# Nanobody variants against a bacterial aldolase

The surface covered by this binder is mostly helical, with a strand and several loops at its margins, and it mixes charged, polar and hydrophobic side chains. It belongs to 2,4-dihydroxyhept-2-ene-1,7-dioic acid aldolase from Alphaproteobacteria, of which the sequence below may be one domain. The binder is a 122-residue nanobody. Every structure and effect reported here comes from computational prediction, and none is measured.

Target sequence: MNRLITRGAVTTPTASRYLTQLCKHFAHKIPVEYGANSGRADFPGGSCHFDADDATLSLRLEADSEQSLQHIKAVVEDHLVRFGWRESLNITWESR

Starting nanobody: QVQLQESGGGLVQPGGSLRLSCAASGFTISDYIMYWVRQAPEKGLEWVSTISAIPGRGYYKDSVKGRFTVSRDNAKNTLYLQMNSLKPEDAAQYYCARESLPDGLDPSLKYRGQGTQVTVSS

This is the structural model for those sequences.
Amino acid sequence: MNRLITRGAVTTPTASRYLTQLCKHFAHKIPVEYGANSGRADFPGGSCHFDADDATLSLRLEADSEQSLQHIKAVVEDHLVRFGWRESLNITWESR
Amino acid sequence: QVQLQESGGGLVQPGGSLRLSCAASGFTISDYIMYWVRQAPEKGLEWVSTISAIPGRGYYKDSVKGRFTVSRDNAKNTLYLQMNSLKPEDAAQYYCARESLPDGLDPSLKYRGQGTQVTVSS
Repeated sequence: MNRLITRGAVTTPTASRYLTQLCKHFAHKIPVEYGANSGRADFPGGSCHFDADDATLSLRLEADSEQSLQHIKAVVEDHLVRFGWRESLNITWESR
Repeated sequence: QVQLQESGGGLVQPGGSLRLSCAASGFTISDYIMYWVRQAPEKGLEWVSTISAIPGRGYYKDSVKGRFTVSRDNAKNTLYLQMNSLKPEDAAQYYCARESLPDGLDPSLKYRGQGTQVTVSS
């Protein structure tokens, strides 16, 4: 089974807050483990690892297909932008 | 009642363009992640494109990136797929689809329309 990997980053002074909001939201439906500065959410067809420092929320996505990879990107971005509406957040993804 | 109706397919020469439309009713299109998928004869469904609910960003299968653009008109509750530089490999029945729930955690394509046929011939 081929694994596809991509990485994203968001510049924000409140990365840990967003990590917690994302993980708490997803934990309602899927397996999630998280602390203040790191987390993992296991999506259908893949996973997303979150890492927060004082300036950056870092994302590492793994997926079993191109469709799953792009779907997880869309889901994570949709929720992050909704949670960070005041900041006009922008995720910068690697090309893949 | 959720309904999706695709249109805009047809016969086009290689290198040509088509714009597909997907009229939605029974829900507000901007609240959901939406998809374009396609099916060629004797093949399974193939994912083509996704548009996020907010910010409305398009995501694409690598083989169509740069040639296809997904968009929507929220006032008309309609999703679009602009297809440029069409190739014989793009020939298929195209469907728009909606995610099952607005949380993006069920990747099934429970809600989709009847499809519209795209034929590419020299």

Numbering runs sequentially along each chain and follows no antibody scheme. In the starting model, binder CDR1 lies against target A74 and V75, and CDR2 follows the target helix from Q70 to D78. CDR3 covers target F26, K29, I30, F43, P44 and H71, while framework residues meet target E66, Q67, Q70 and H71. Each round ranks a variant with one replacement in the binder against the running best.

## The CDR loops and their polar partners

In round 1, the binder takes on R57T, and its engagement with the target is predicted to be impaired. Binder R57, in CDR2, rests against target E77 and forms a salt bridge with it. Threonine is short and neutral, so loss of that pairing is a likely cause, although the variant cannot be placed reliably on the target. R57 stays.

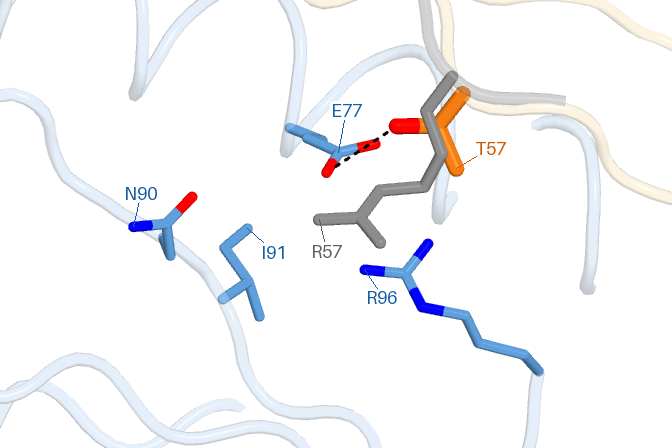
R57T near target E77, N90, I91 and R96, with the old side chain gray, the new one orange and target residues blue. These views use one predicted model apiece and draw its polar contacts as dashes; the description keeps to bonds found in a majority of the models.

G104L, in round 2, appears to impair modelled binding. Binder G104, in CDR3, hydrogen bonds through its backbone to target H71. The leucine variant has no dependable bound arrangement, so its contacts are unknown. The loop may need the small size or backbone freedom of glycine, which is retained.

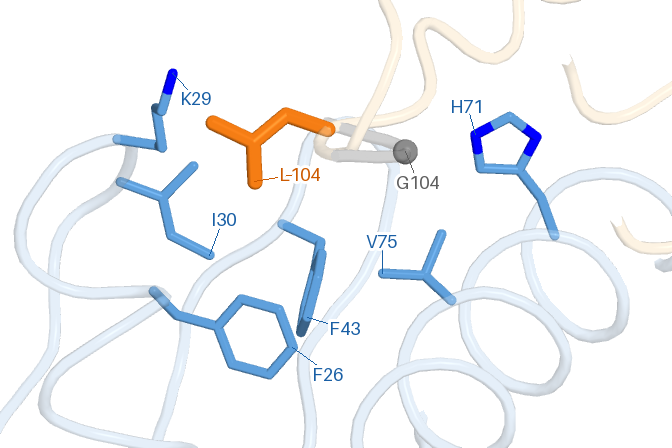
G104L among target F26, K29, I30, F43, H71 and V75.

The effect of S30G in round 3 is to leave predicted affinity about unchanged. Neither serine nor glycine at this CDR1 position keeps a consistent contact with the target, so removing the hydroxyl presumably costs little. The starting design remains the running best.

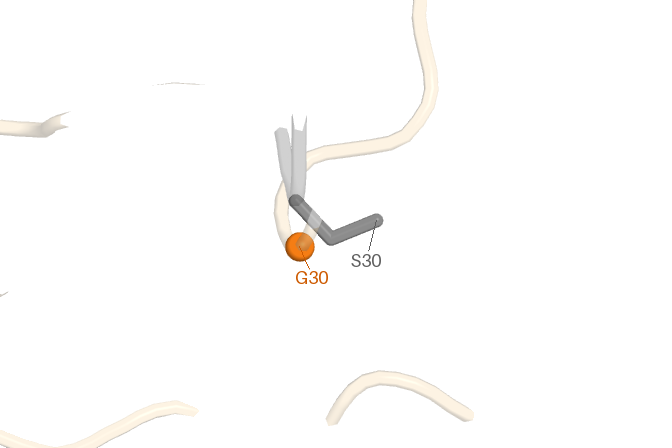
S30G, with no target residue near enough to be drawn.

If the binder takes on D103H, as in round 4, its engagement is expected to weaken. Binder D103, in CDR3, forms a salt bridge with target K29. Histidine is bulkier and lacks the negative charge that complements lysine, which may explain the result, though the variant's placement is uncertain. D103 is kept.

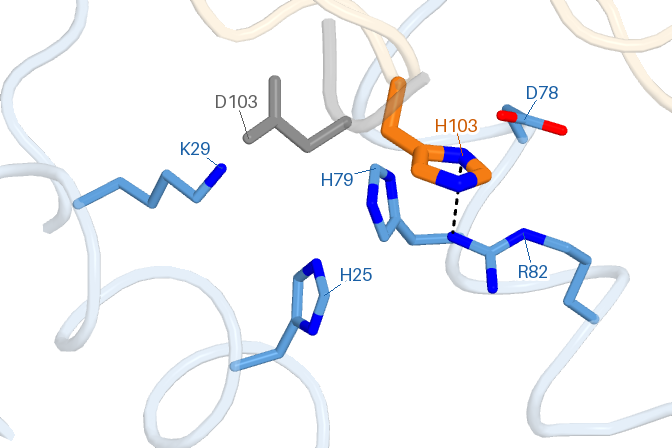
D103H with target H25, K29, D78, H79 and R82.

D31E, in round 5, appears to have little effect on predicted binding. Binder D31, in CDR1, only grazes target R82, and glutamate does the same. The charge is conserved, and the extra length yields no firmer contact. The replacement is not carried forward.

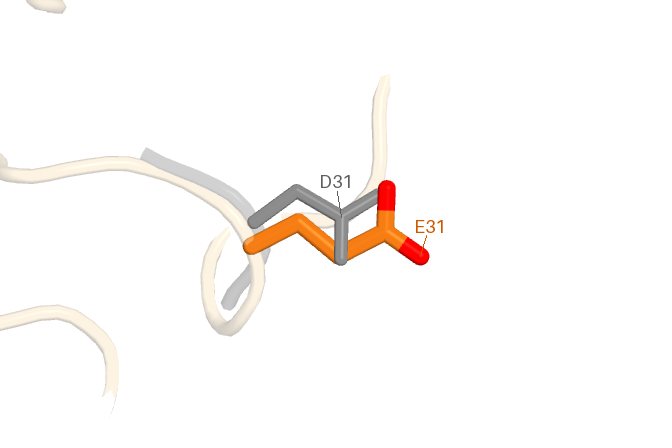
D31E, with no target residue within drawing range.

## The hydrophobic side chains of CDR3 and CDR2

In round 6, L109F raises predicted affinity. Binder L109, in CDR3, has no persistent target contact, whereas phenylalanine lies against target Q67. The larger, flat ring plausibly reaches helix surface that leucine leaves uncovered. Elsewhere, binder R57 gains a hydrogen bond to the backbone of target I91, which may contribute. The L109F variant becomes the running best.

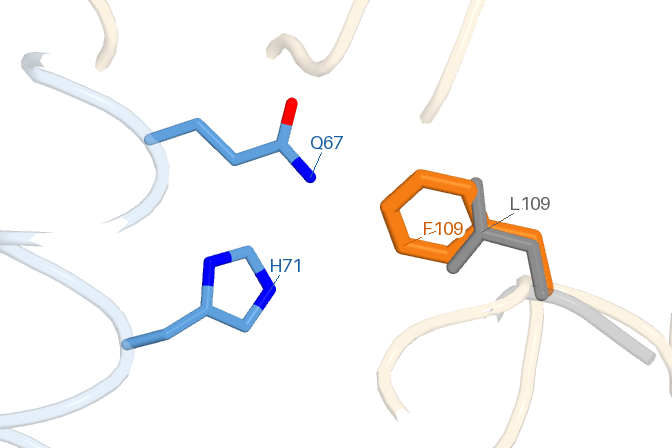
L109F beside target Q67 and H71.

With Y59D in round 7, engagement is predicted to be severely impaired. Binder Y59, in CDR2, spreads over target Q70, K73 and A74 and hydrogen bonds to target E77. No trustworthy complex emerges for the variant. Aspartate probably gives up the ring's coverage while bringing a negative charge near E77. Tyrosine stays.

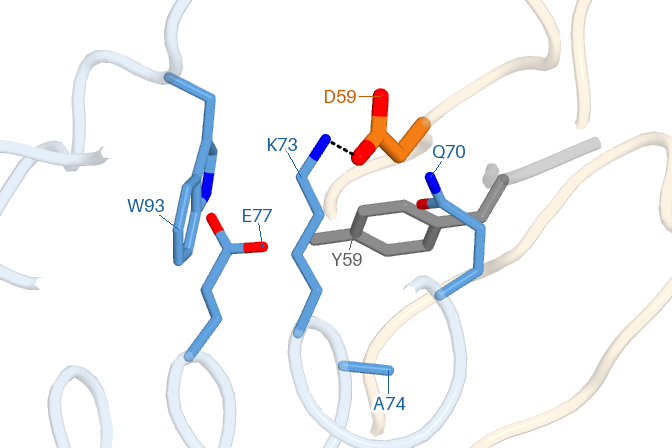
Y59D with target Q70, K73, A74, E77 and W93.

L105V, in round 8, appears to weaken computed binding. In the running best, L105 of CDR3 contacts target K29, I30 and F43. Valine keeps K29 and I30 but loses F43, suggesting that it is too short to span this largely hydrophobic patch. The bond from binder R57 to target I91 also disappears. Leucine is retained.

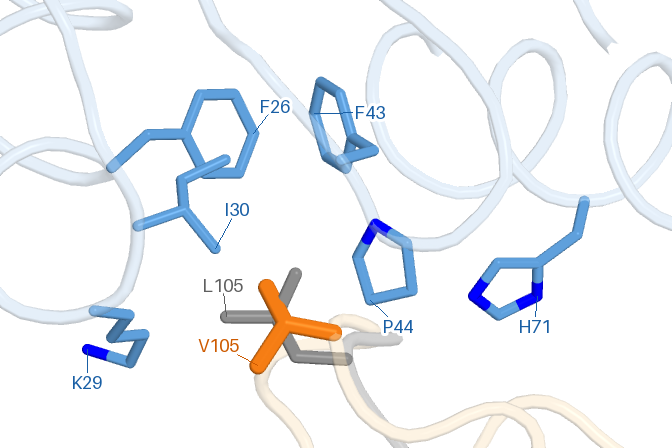
L105V among target F26, K29, I30, F43, P44 and H71.

Round 9 tests I54V, which keeps predicted affinity about where it is. Both residues at this CDR2 position make a backbone hydrogen bond to target D78 and lie against target V81 and R82. The additional carbon of isoleucine thus seems dispensable. The running best is unchanged.

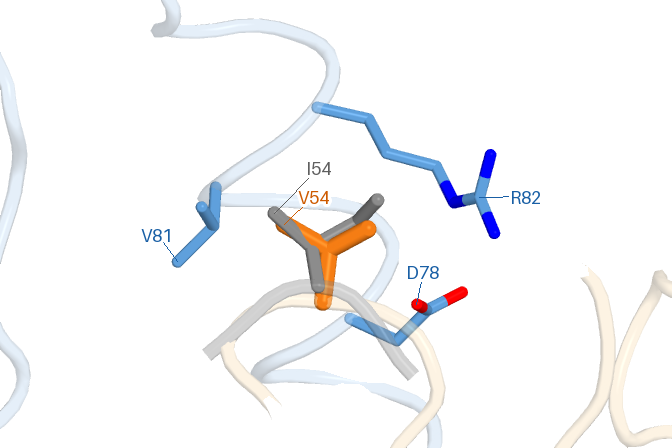
I54V beside target D78, V81 and R82.

When the binder takes on Y59R in round 10, its engagement is expected to decline. Arginine still lies along target Q70 and K73 and exchanges the hydrogen bond to target E77 for a salt bridge. However, contact with target A74 is lost, as is the bond from binder R57 to target I91. Together with Y59D, this suggests that the ring's fit matters more than charge, and Y59 is kept.

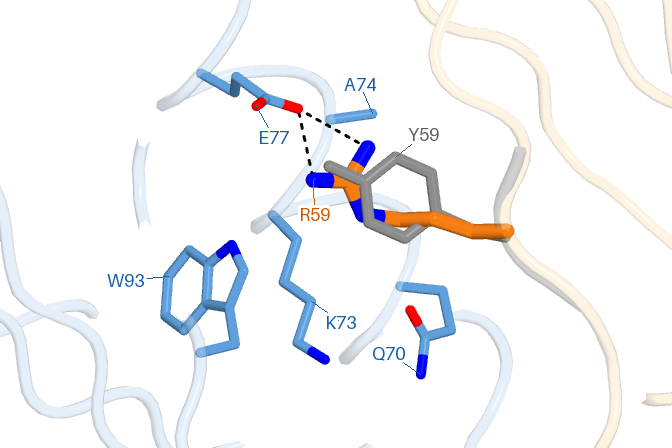
Y59R with target Q70, K73, A74, E77 and W93.

## CDR3 and the neighbouring CDR1

P107L, in round 11, appears to impair predicted binding. Proline and leucine at this CDR3 position both touch target H71, so the local contacts do not explain the difference. Elsewhere, binder I33 loses target A74, while binder A53 gains a backbone hydrogen bond to target D78. Proline may help hold the loop's shape, and it stays.

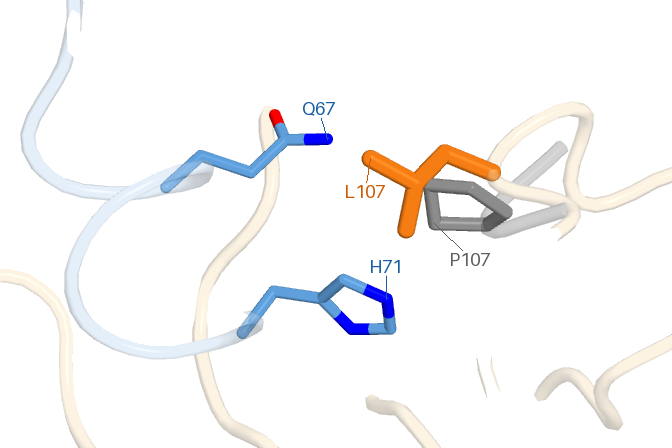
P107L beside target Q67 and H71.

The result of D31W in round 12 is essentially unchanged predicted affinity. In the running best, binder D31 has a backbone hydrogen bond with target R82. Tryptophan makes no lasting target contact, while binder A53 gains a backbone hydrogen bond to target D78. As with D31E, this peripheral position seems tolerant. The replacement is not adopted.

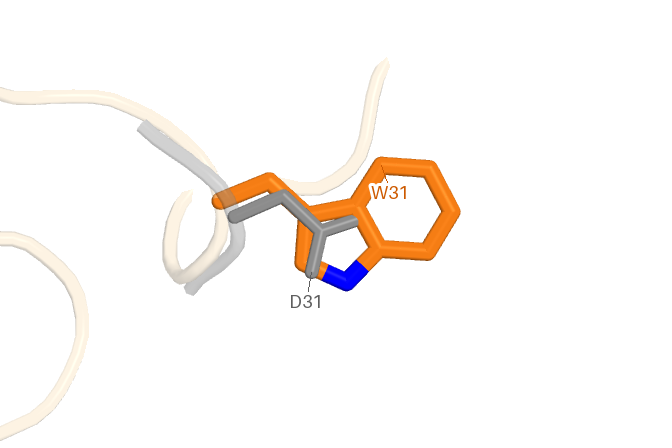
D31W, with no target residue close enough to appear.

If the binder takes on D106V, as in round 13, its engagement is predicted to be enhanced. Binder D106, in CDR3, has no stable partner on the target, but valine settles against target P44. A small nonpolar side chain probably suits the proline ring better than a carboxylate does. Although binder L105 loses contact with target F43, L109F/D106V becomes the running best.

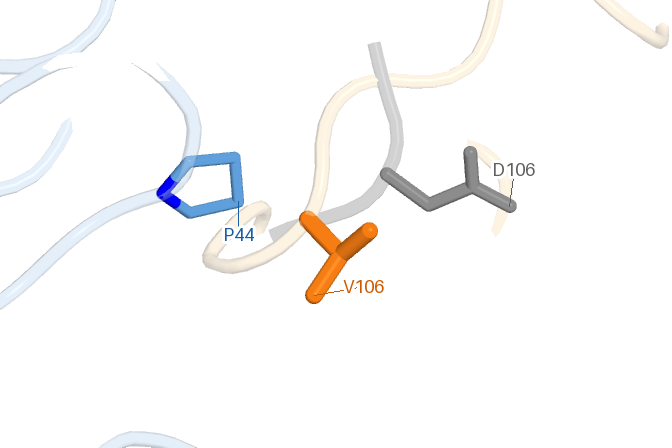
D106V next to target P44.

L105F, in round 14, appears to impair modelled binding greatly. Binder L105 now contacts target F26 and K29, and phenylalanine adds target I30, F43 and V75. Binder Y35 also gains a hydrogen bond to target H71, but binder P107 loses target P44. The added contacts do not account for the drop; the ring may be bulky enough to displace the loop. Leucine, which outranks both a smaller and a larger residue, is kept.

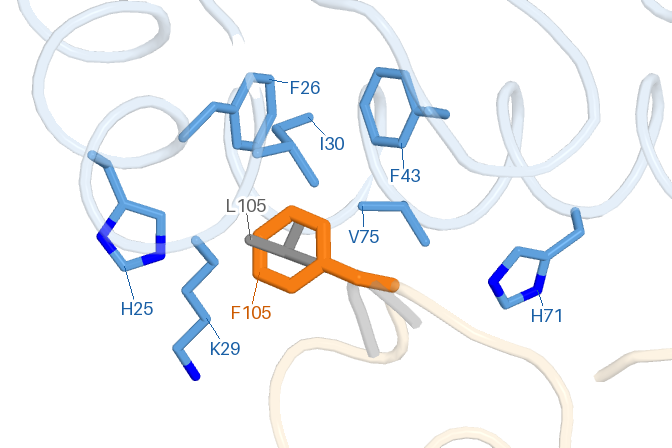
L105F among target H25, F26, K29, I30, F43, H71 and V75.

In round 15, I33Y leaves computed affinity about the same. Binder I33, in CDR1, touches target V75, while tyrosine also reaches target A74 and D78 and hydrogen bonds to the latter. In CDR2, however, I54 loses its backbone bond to target D78 and its contact with target V81, and binder P55 leaves target E77. Gains and losses plausibly cancel, and I33 stays.

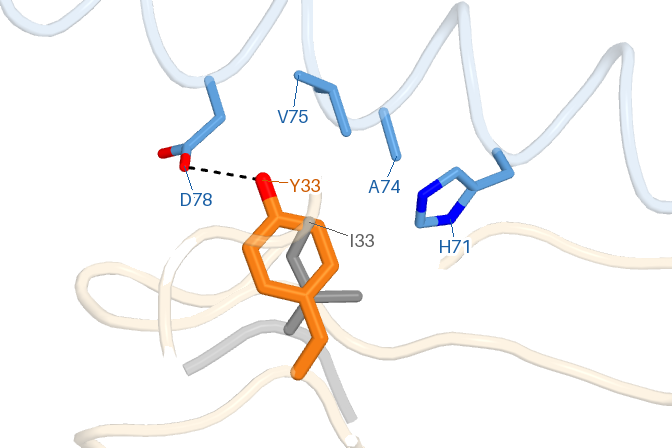
I33Y with target H71, A74, V75 and D78.

With P107T in round 16, engagement is expected to fall sharply. Binder P107 lies against target P44 and H71, whereas threonine only brushes target Q67 and H71. Adjacent binder V106 also loses P44. Binder Y35 gains a hydrogen bond to target H71 and binder L105 regains target F43, evidently without compensating. Both replacements at this position are consistent with proline's rigid ring organizing CDR3, and it is retained.

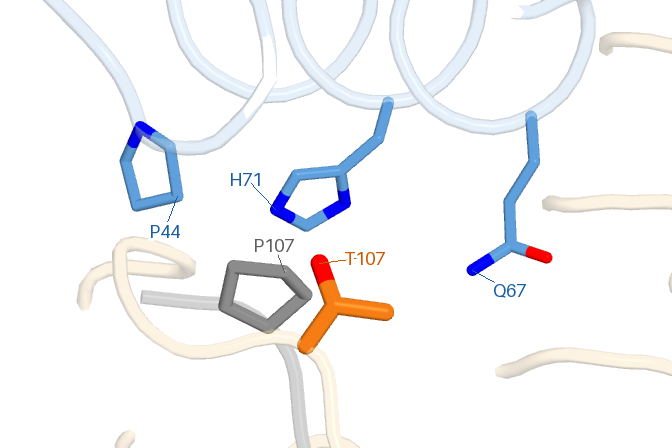
P107T near target P44, Q67 and H71.

## The target helix from Q70 to R82

P55R, in round 17, appears to improve predicted binding. Binder P55, in CDR2, rests on target E77, while arginine makes a backbone hydrogen bond to target D78 and contacts target V81. Binder S52 and the backbone of binder A53 also gain hydrogen bonds to D78, and binder I54 closes against it, although binder I33 loses target V75. Unlike proline, arginine has a backbone NH to offer a carboxylate, so the benefit may owe more to the main chain than to the charge. P55R joins the running best.

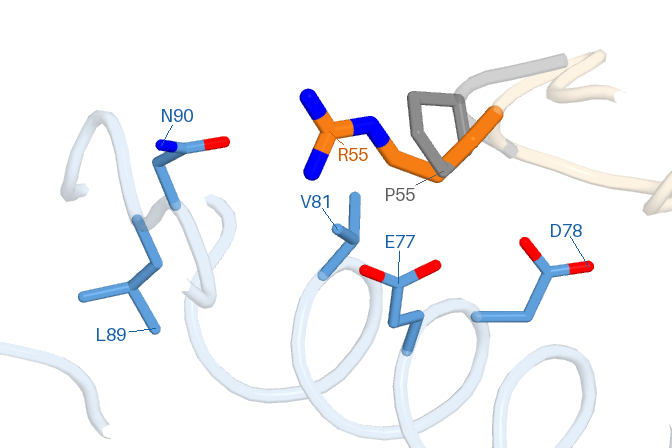
P55R with target E77, D78, V81, L89 and N90.

Round 18 applies Y59R to this background, where it lowers predicted affinity. Arginine again keeps target Q70 and K73 and forms a salt bridge with target E77, but misses target A74. Binder S52 and R55 also lose their hydrogen bonds to target D78. The repeated outcome supports a preference for tyrosine's shape, and Y59 stays.

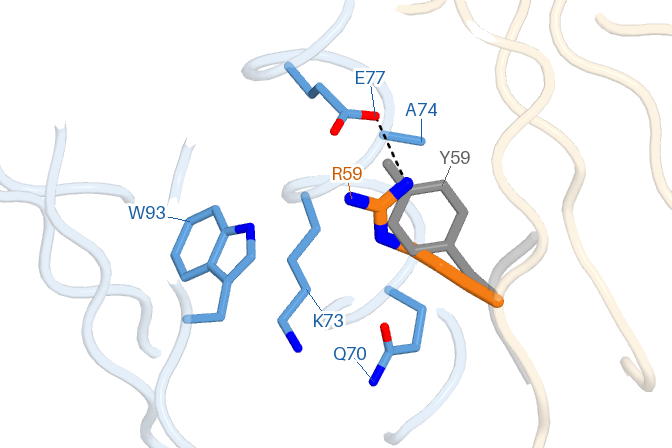
Y59R beside target Q70, K73, A74, E77 and W93.

When the binder takes on G104F in round 19, its engagement is predicted to suffer. The backbone hydrogen bond to target H71 disappears, and phenylalanine only skims target K29. Binder Y35 loses its packing against target H71, and binder P107 loses target P44. New hydrogen bonds from binder D103 to target H25 and H79, and contact between binder L105 and target I30, do not make up the difference. As with G104L, a large side chain seems to disturb the loop, and glycine is kept.

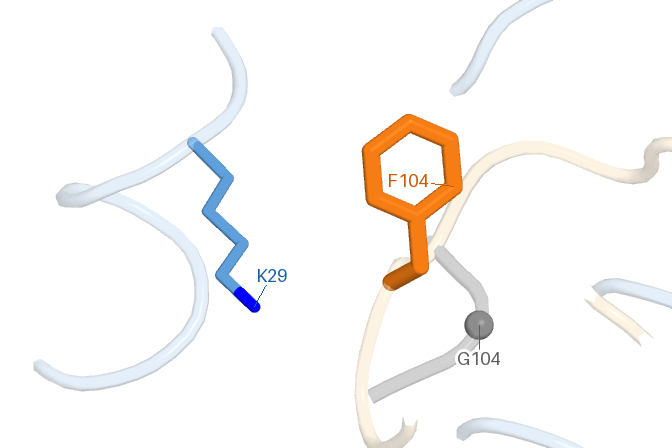
G104F next to target K29.

## The interface as a whole

The best design in the series carries P55R/D106V/L109F. It ranks far above the starting design, and its interface is predicted with confidence.

Best-ranked nanobody: QVQLQESGGGLVQPGGSLRLSCAASGFTISDYIMYWVRQAPEKGLEWVSTISAIRGRGYYKDSVKGRFTVSRDNAKNTLYLQMNSLKPEDAAQYYCARESLPDGLVPSFKYRGQGTQVTVSS

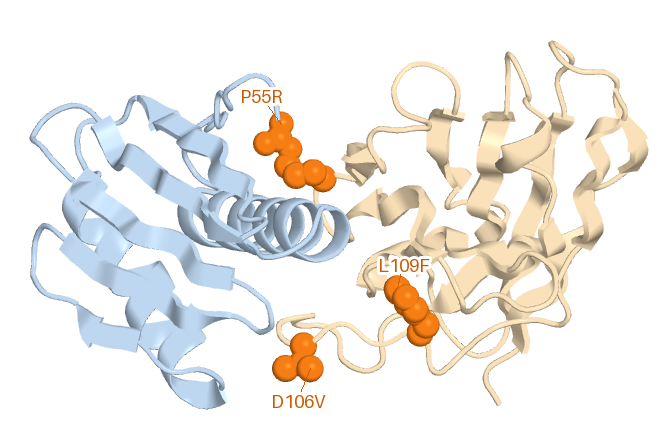
The whole final complex, with the target pale blue, the binder pale orange and the side chains of P55R/D106V/L109F as orange spheres.

Along the target helix, the predictions favor a CDR2 that complements the acidic pair E77 and D78. Binder R57 supplies a positive charge for target E77, and binder Y59 adds a hydrogen bond to it while covering target Q70, K73 and A74. Binder S52 and the backbone of positions 53 to 55 hydrogen bond to target D78, with arginine preferred over proline at 55. Framework residues Y35, W47, K61 and D62 also contact the target, but their preferences are untested.

In CDR3, the predictions favor aspartate at 103 opposite target K29, glycine at 104 beside target H71, and the intermediate bulk of leucine at 105. Nonpolar valine at 106 and rigid proline at 107 cover target P44, and an aromatic ring at 109 reaches target Q67. Binder positions 30, 31, 33 and 54 tolerate the replacements tried, without clear benefit.

The predictions disfavor removing the salt bridges at binder positions 57 and 103, exchanging Y59 for a charged residue, adding bulk at 104, resizing L105 or replacing P107. Extra contacts alone are a poor guide on this surface, since a larger side chain can touch more of the target while its neighbours lose their hold.